# Mutating an antibody against an acyl carrier protein

The target is an acyl carrier protein from Streptosporangiales: MTISLNDMVEIWREVLMVDDVGPRSDFFDLGGHSLTATRIVQRVEQACGVRLPVSAVHDHPTPEALTALLGTPRFTGR

The starting antibody Fv, with heavy (HC) and light (LC) chains each numbered sequentially: VH: QVQLVESGGGVVQPGRSLRLSCAASGFTVSEYDMHWVRQAPGKGLEWVALIIRLFSKTYYADSVKGRFTISRDNSKNTVYLQVNTLRAEDTALYYCARGGDPNSYNADSTLAYWGQGTLVTVSS VL: QSVLTQPPSVSAAPGQMVTISCSGSSSNIGLKSVSWYQHLPGTAPKLLIYDNNKRPSGIPDRFSGSKSGTSVTLGITGLQTGDEADYYCGTRESGTRSIVFGGGTKLTVL

Computed backbone of the complex, before any changes:
Amino acid sequence: MTISLNDMVEIWREVLMVDDVGPRSDFFDLGGHSLTATRIVQRVEQACGVRLPVSAVHDHPTPEALTALLGTPRFTGR
Amino acid sequence: QVQLVESGGGVVQPGRSLRLSCAASGFTVSEYDMHWVRQAPGKGLEWVALIIRLFSKTYYADSVKGRFTISRDNSKNTVYLQVNTLRAEDTALYYCARGGDPNSYNADSTLAYWGQGTLVTVSS
Amino acid sequence: QSVLTQPPSVSAAPGQMVTISCSGSSSNIGLKSVSWYQHLPGTAPKLLIYDNNKRPSGIPDRFSGSKSGTSVTLGITGLQTGDEADYYCGTRESGTRSIVFGGGTKLTVL
């Protein structure tokens, strides 16, 4: 399954326990930390089979940015 | 052509159960959020249940929690609503509806395509 | 008691215009995208407007939507007898996955 933007928003809502998440909601502003970043990458792997480093959440700290990373050729099976 | 065709409605006594089906064509049900919405006679629309594309997580209206179960069978491209412990107030026309485009952050607010409904009548 | 408030009915003559209001709160219309649905009796409901003011393919531009604060308005110009239907606004309630609807407005074209 390919992760959509709406799927990433759902992962963020669940992991960060915040209901009002948009495409540009910042991970750190929502109270994100190393444990929640780990849970996000675990949910992403569970959903689409892609293993992200925890640093990917720190480097791409919005649902839109992290979803865009997953859309790159490295992850789409070019 | 996106189509949704509901079936499985009927006349039943209180306390009985039915399984409603929503056969989809023109799209894959596992790629979209799928909803059930009902309309009691002479009343407006009431949202009932949701199964989302991510992990098939389910959500229910408070009026049906614990009695209704939404599910899907991807091999048949079909969504189900198991309606248990039926009450008179569950009498309604039950619609299946497809959610919005999953690549839009507004996907969770829109019911983009609807079926024609299947009638459930709960009568003594 | 619908969560969103619509007038129960409106009417106008063919060729005229009407507006249908839908009032909610900051936790629904104020924060979330609103859709309008047309329901002709005996048929499936049809998406008429989404994302407050956008029309799906096949919906003529005489149908329009707008949003101000916690209220939305459906506008219909050039009324036709085929527009006689029930109209519902709908959106998500913030903090839940529930869709909430208005009570519906019956449009009569006289």

All structures and binding effects here are computed predictions, and none are measured.

Candidate 1. The mutations are HC R53→N and HC L54→R. HC R53 forms a salt bridge with target D7 and hydrogen-bonds to the target's T2 backbone, while HC L54 rests against target D7, E10 and I11. Is this a predicted improvement on the parent, our starting design? Result: No, a large step backward. HC R54 takes over the salt bridge and backbone bond, and HC N53 hydrogen-bonds to target D7, but HC P102 loses its bond to target S4. Moving the charge along CDR-H2 seems to disturb the surrounding fit.

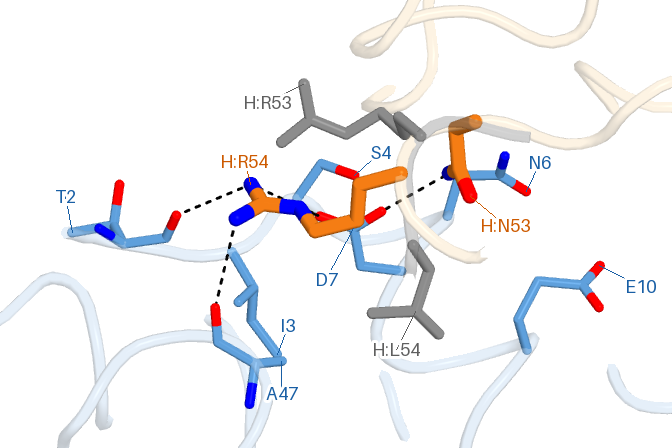
HC R53→N and L54→R near target T2, D7 and A47, with old side chains gray, new ones orange and target residues blue. Throughout, dashed lines are the polar contacts of just the one model drawn; the description keeps to bonds found in a majority of the models.

Candidate 2. In CDR-L3, LC S94 has no steady target contact, and LC R97 pairs with target E10 while sitting near the positive target R13. Do LC S94→E and LC R97→D strengthen or weaken the modelled complex? Result: They weaken it greatly. No reliable binding arrangement emerges. Placing an acid where a base met target E10 is a plausible cause.

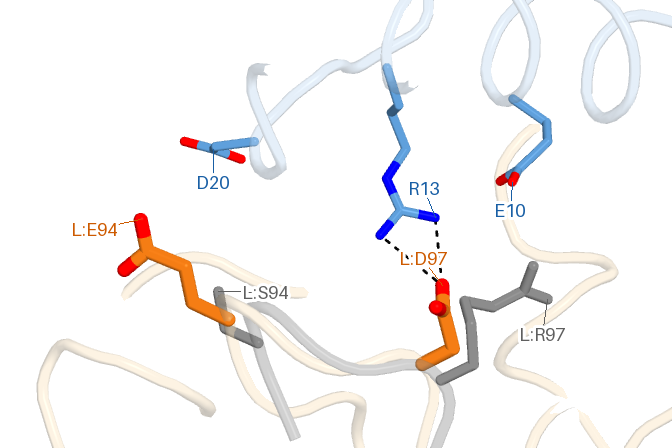
LC R97→D and S94→E with target E10, R13 and D20.

Candidate 3. LC R92→Q removes a positive charge near target R13, and LC S94→K adds one at a position without steady contact. True or false: candidate and parent are predicted to bind about equally? Result: False, the candidate does worse. LC Q92 makes no lasting contact, LC K94 only grazes target D19, and HC A107 slips off target N6. Any relief from repulsion apparently fails to compensate.

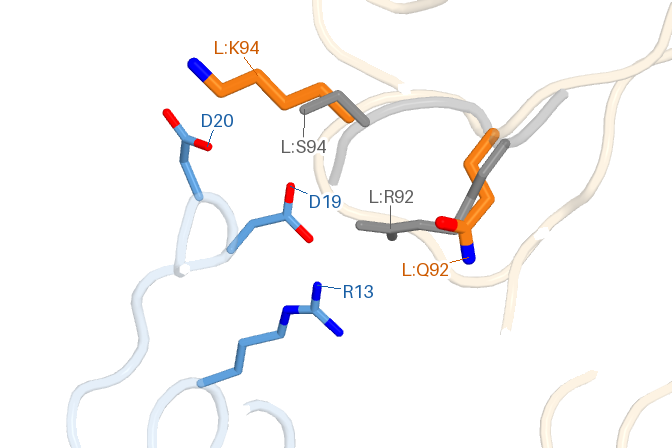
LC R92→Q and S94→K with target R13, D19 and D20.

Candidate 4. HC R53→L replaces the arginine that holds target D7 and the T2 backbone. Does the prediction improve on the parent? Result: No, it is far worse, and the antibody finds no dependable placement. Leucine's side chain offers neither charge nor hydrogen bonds, so this lone mutation suggests the arginine's polar contacts are an anchor.

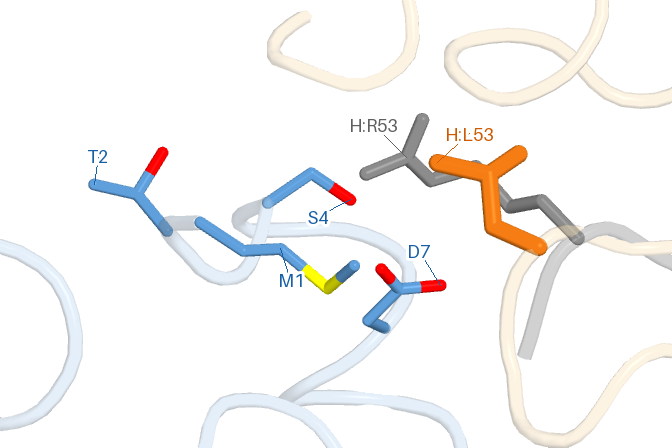
HC R53→L with target M1, T2, S4 and D7.

Candidate 5. HC D33 in CDR-H1 and HC S104 in CDR-H3 both just brush target N6. Do HC D33→S and HC S104→Y strengthen or weaken predicted binding? Result: They strengthen it, and this becomes the parent. HC S33 has no steady contact and HC Y104 still only brushes target N6. Elsewhere, HC K57 gains a salt bridge with target E14 and HC Y105 meets target L5, although HC D108 loses its bridge to target R13. The benefit may be indirect, and neither mutation can be credited alone.

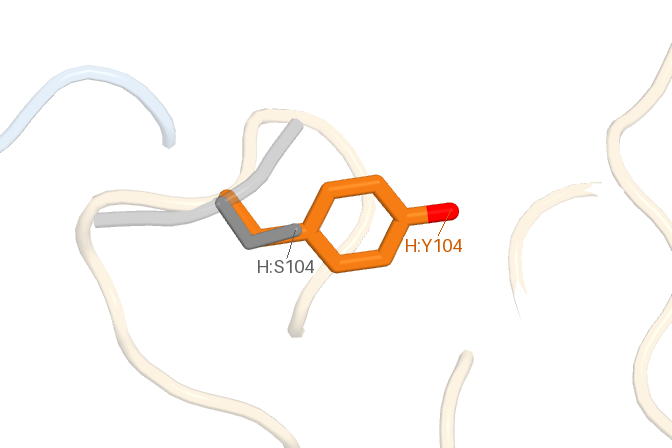
HC S104→Y, with no target residue close enough to draw.

Candidate 6. HC R53→Y changes the partner of target D7 and T2, and LC G95→F changes a residue whose backbone hydrogen-bonds to target D19. True or false: predicted binding stays about the same? Result: False, it is much worse. The complex cannot be modelled with confidence. Losing the arginine could be enough, as in candidate 4, though a ring in place of glycine may also strain CDR-L3.

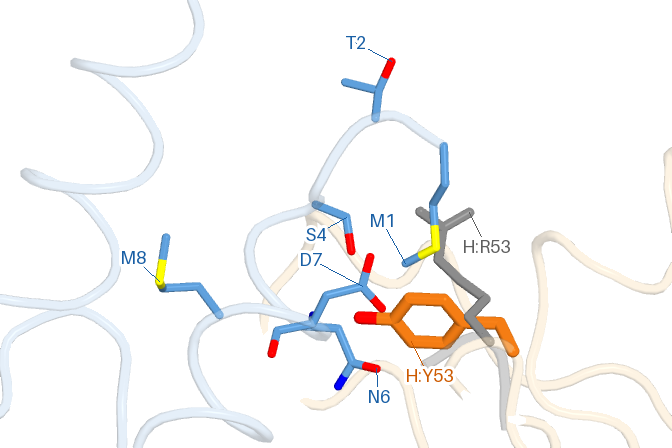
HC R53→Y laid onto the parent's pose, with target T2, D7 and their neighbors.

Candidate 7. HC P102 uses its backbone to hydrogen-bond with target S4 and N6, and LC L31 lightly touches target D20. Are HC P102→Q and LC L31→V a predicted improvement? Result: No, roughly equal, so the parent stays. HC Q102 keeps the backbone bonds and adds side-chain bonds to the same residues, while LC V31 remains peripheral. LC K32 loses its salt bridge to target D20, so gains and losses may cancel.

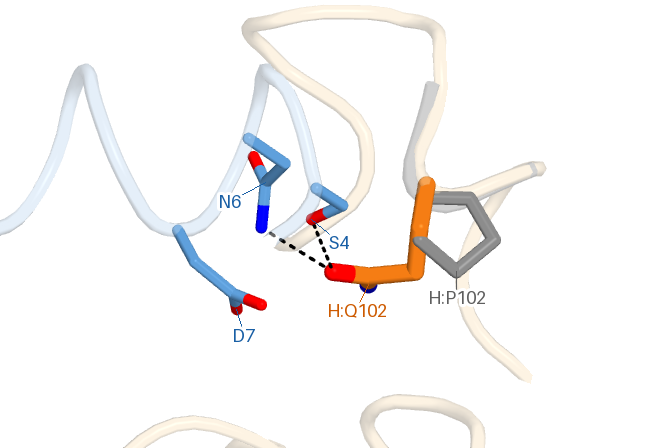
HC P102→Q with target S4, N6 and D7.

Candidate 8. LC R97→K swaps one base for another at the salt bridge with target E10, close to target R13. Does it strengthen or weaken the modelled complex? Result: It strengthens it, and the mutation is carried forward. Lysine keeps both the bridge and the like-charged neighbor. In CDR-H3, HC A107 and D108 gain hydrogen bonds to target N6, and HC N106 gains one to target R13, though a few other contacts go. The smaller charged group may let the adjacent loop settle better.

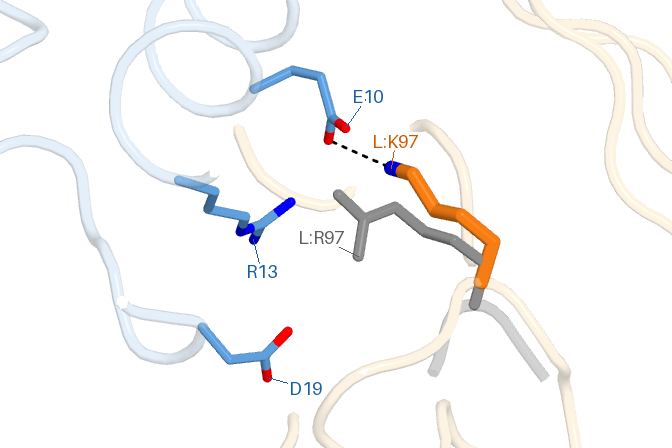
LC R97→K with target E10, R13 and D19.

Candidate 9. LC S33→G and LC E93→D shorten residues that have no steady contact with the target. True or false: candidate and parent are expected to bind about equally? Result: False, the candidate is worse. Neither new residue engages the target, but LC K32 and R92 lose their salt bridges to target D19, with LC R92 turning to target E10. The mutated positions may help aim their charged neighbors.

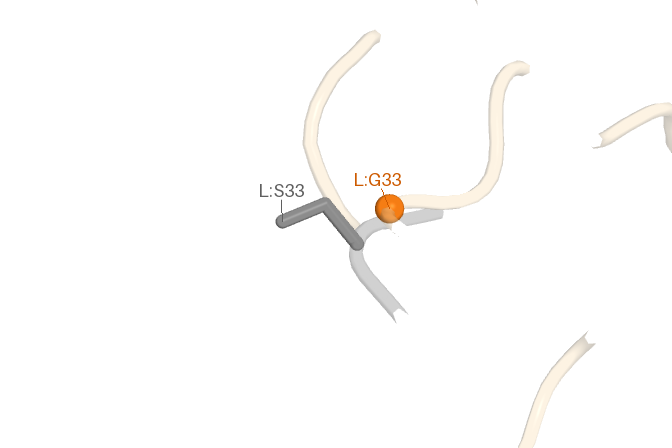
LC S33→G, with no target residue near enough to show.

Candidate 10. HC F55 lies against target R43, Q46 and A47, and HC Y59 skims target E10 and E14. Do HC F55→H and HC Y59→D improve on the parent in the prediction? Result: No, they are a big step back, with no trustworthy pose. Histidine is a more polar cover for that helix, and aspartate brings negative charge toward the glutamates. Either could be responsible.

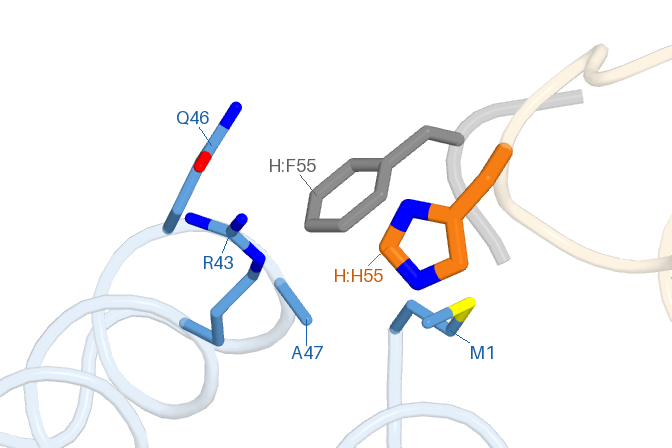
HC F55→H overlaid on the parent's pose, with target M1, R43, Q46 and A47.

Candidate 11. Neither HC S109 nor LC S33 holds a steady target contact. Do HC S109→R and LC S33→G strengthen or weaken predicted binding? Result: They do neither, and the parent is kept. Both new residues stay out of the interface, which probably explains the tolerance, while CDR-H3 rearranges its bonds to target N6.

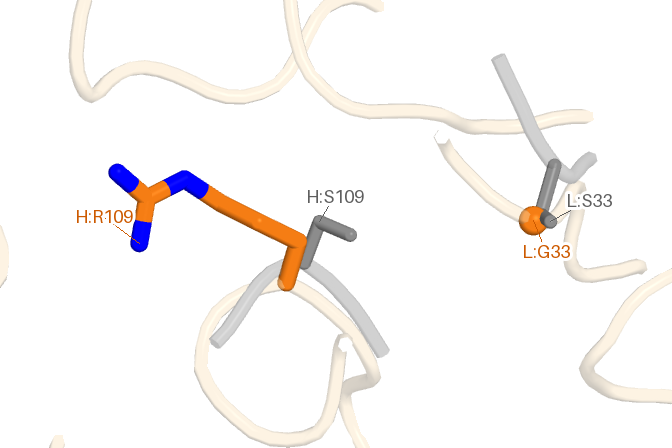
HC S109→R and LC S33→G, with no target residue within drawing range.

Candidate 12. LC S33→G, at a position without steady contact, is now paired with LC S94→D, whose serine hydrogen-bonds to target D19 in this parent. True or false: the two designs are predicted to bind about equally? Result: False, the candidate binds better in the model and becomes the parent. LC D94 sits near the like-charged target D19, which does not explain a gain. However, LC K32 regains its salt bridge with target D20 and LC K97 nestles against target E10, so the loops may be better seated. Neither mutation is tested alone.

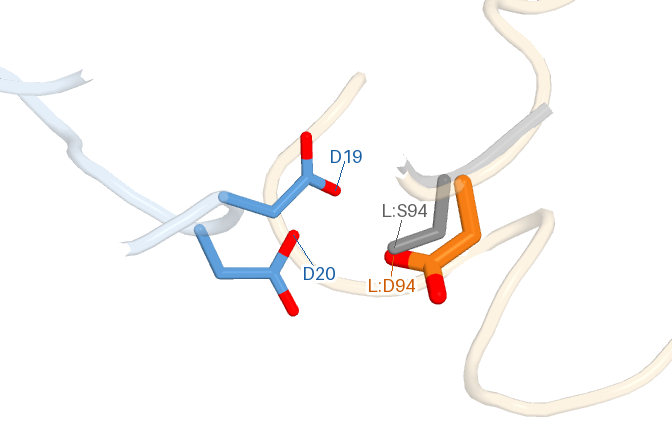
LC S94→D with target D19 and D20.

Candidate 13. HC P102→F and LC G95→Y put rings on residues that bond through their backbones, the first to target S4 and N6, the second to target D19. Is this a predicted improvement? Result: No, it is far worse. LC Y95 keeps its bond and leans on target V18 and D19, but HC F102 merely rests on target S4, its backbone bonds gone. Those bonds survived in candidate 7, so their loss is a likely contributor.

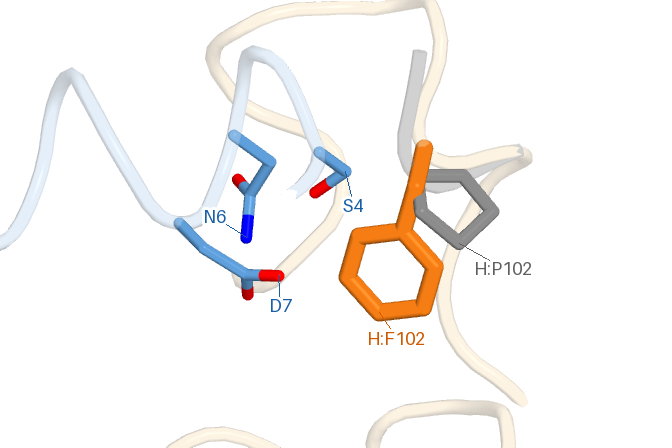
HC P102→F with target S4, N6 and D7.

Candidate 14. HC A107 sits against target N6 and bonds to it through the backbone. HC D108 also bonds to target N6, near the like-charged target E10. Do HC A107→G and HC D108→W strengthen or weaken the modelled complex? Result: They weaken it sharply. HC W108 hydrogen-bonds to target N6 and E10, but HC G107 hardly reaches N6, and HC L54 loses contact with target E10. Glycine may loosen the loop while tryptophan crowds the site.

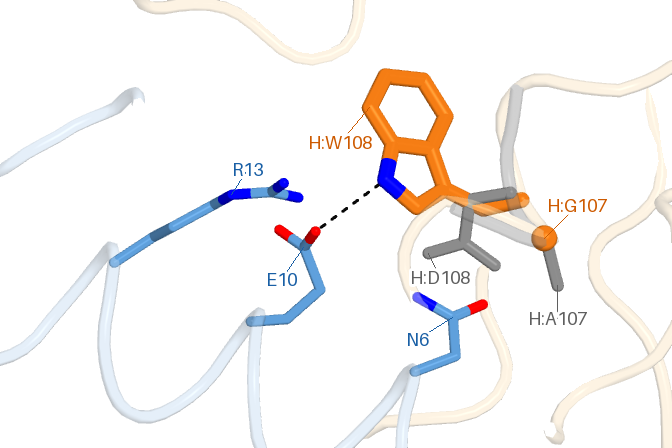
HC D108→W and A107→G with target N6, E10 and R13.

Candidate 15. HC Y105→Q replaces a ring that covers target L5, G22 and P23, and HC D108→Y replaces the acid bonded to target N6. True or false: predicted binding is about unchanged? Result: False, it falls a long way, and the placement becomes uncertain. Glutamine probably covers that nonpolar patch poorly, and a ring at HC 108 may again be too bulky.

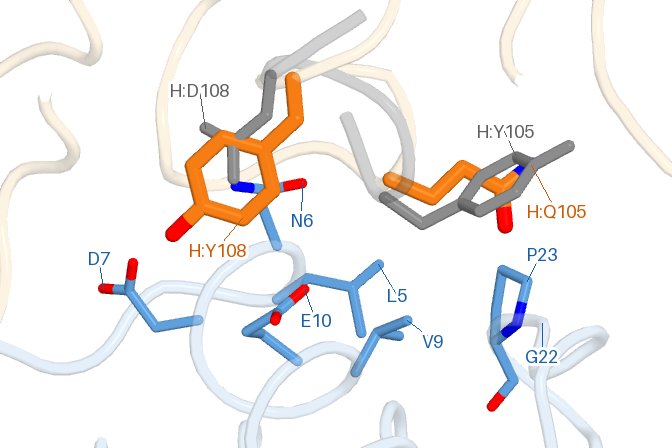
HC Y105→Q and D108→Y set onto the parent's pose, with target L5, N6, E10, G22 and P23.

Candidate 16. HC N103 makes glancing contact with target S4 and L5, and LC K97 pairs with target E10. Are HC N103→E and LC K97→D expected to improve on the parent? Result: No, a step backward. HC E103 only grazes target L5, LC D97 faces target E10 with a like charge, and HC A107 and D108 lose hydrogen bonds to target N6. Together with candidate 2, this points to a need for positive charge at LC 97.

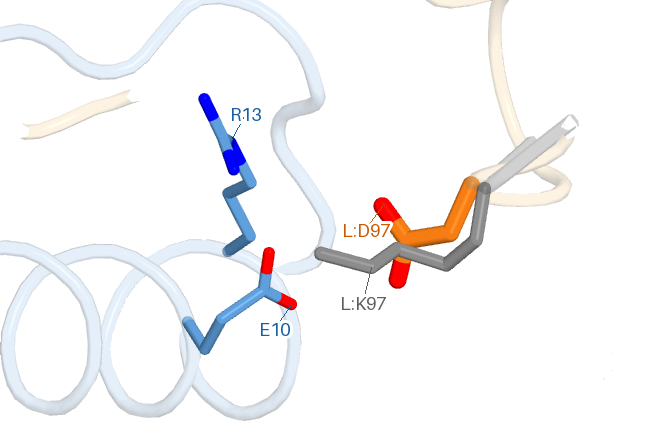
LC K97→D with target E10 and R13.

Candidate 17. HC Y105 spans target L5, G22 and P23, and the LC G95 backbone bonds to target D19. Do HC Y105→T and LC G95→E strengthen or weaken predicted binding? Result: They weaken it greatly. HC T105 reaches target L5 and P23 but not G22. LC E95 has no steady contact, and salt bridges from LC R92 to target D19 and LC K32 to target D20 disappear. Reduced coverage and an acid facing an acidic loop could both contribute.

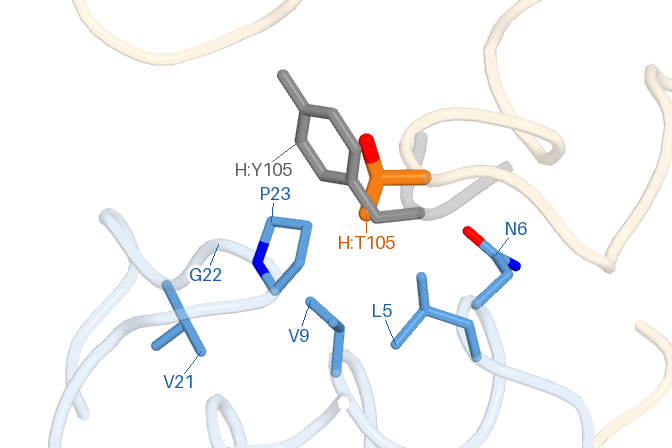
HC Y105→T with target L5, G22, P23 and nearby residues.

The best design overall is candidate 12, which carries HC D33→S and S104→Y with LC S33→G, S94→D and R97→K. It is predicted to bind far better than the start, with a confidently modelled interface.

Its sequence: VH: QVQLVESGGGVVQPGRSLRLSCAASGFTVSEYSMHWVRQAPGKGLEWVALIIRLFSKTYYADSVKGRFTISRDNSKNTVYLQVNTLRAEDTALYYCARGGDPNYYNADSTLAYWGQGTLVTVSS VL: QSVLTQPPSVSAAPGQMVTISCSGSSSNIGLKGVSWYQHLPGTAPKLLIYDNNKRPSGIPDRFSGSKSGTSVTLGITGLQTGDEADYYCGTREDGTKSIVFGGGTKLTVL

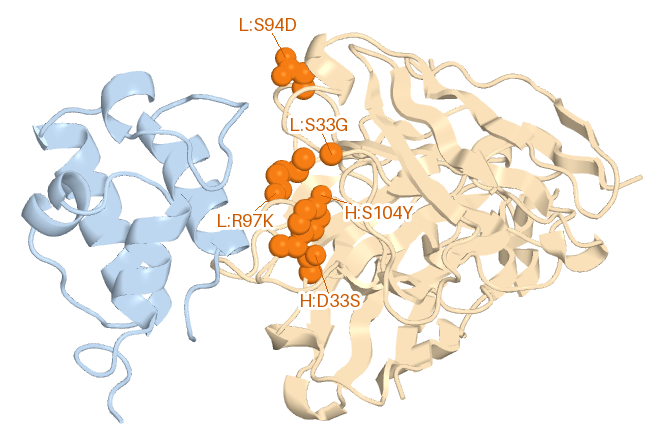
The final complex, with the target pale blue, the antibody pale orange and side chains that differ from the start as orange spheres.

So what does this target want? The predictions favor positive side chains facing its acids: arginine at HC 53 for target D7, and lysine over arginine at LC 97 for target E10. In the best design, HC K57 also meets target E14, while LC K32 and R92 hold the acidic loop around target D19.

They also favor keeping nonpolar cover, with HC L54 on target E10 and I11, HC F55 on target Q46 and A47, and HC Y105 on target L5, G22 and P23. Hydrogen bonds complete the fit. HC 102 holds target S4 and N6 through its backbone, as proline or glutamine, the compact HC A107 and D108 hold target N6, and LC G95 holds target D19.

The predictions argue against removing HC R53, putting an acid at LC 97, shrinking HC Y105, replacing LC G95, or placing rings at HC 102 or 108, though only the first is tested by a lone mutation. The favored changes are modest ones that preserve the anchors and appear to help neighboring residues make their contacts.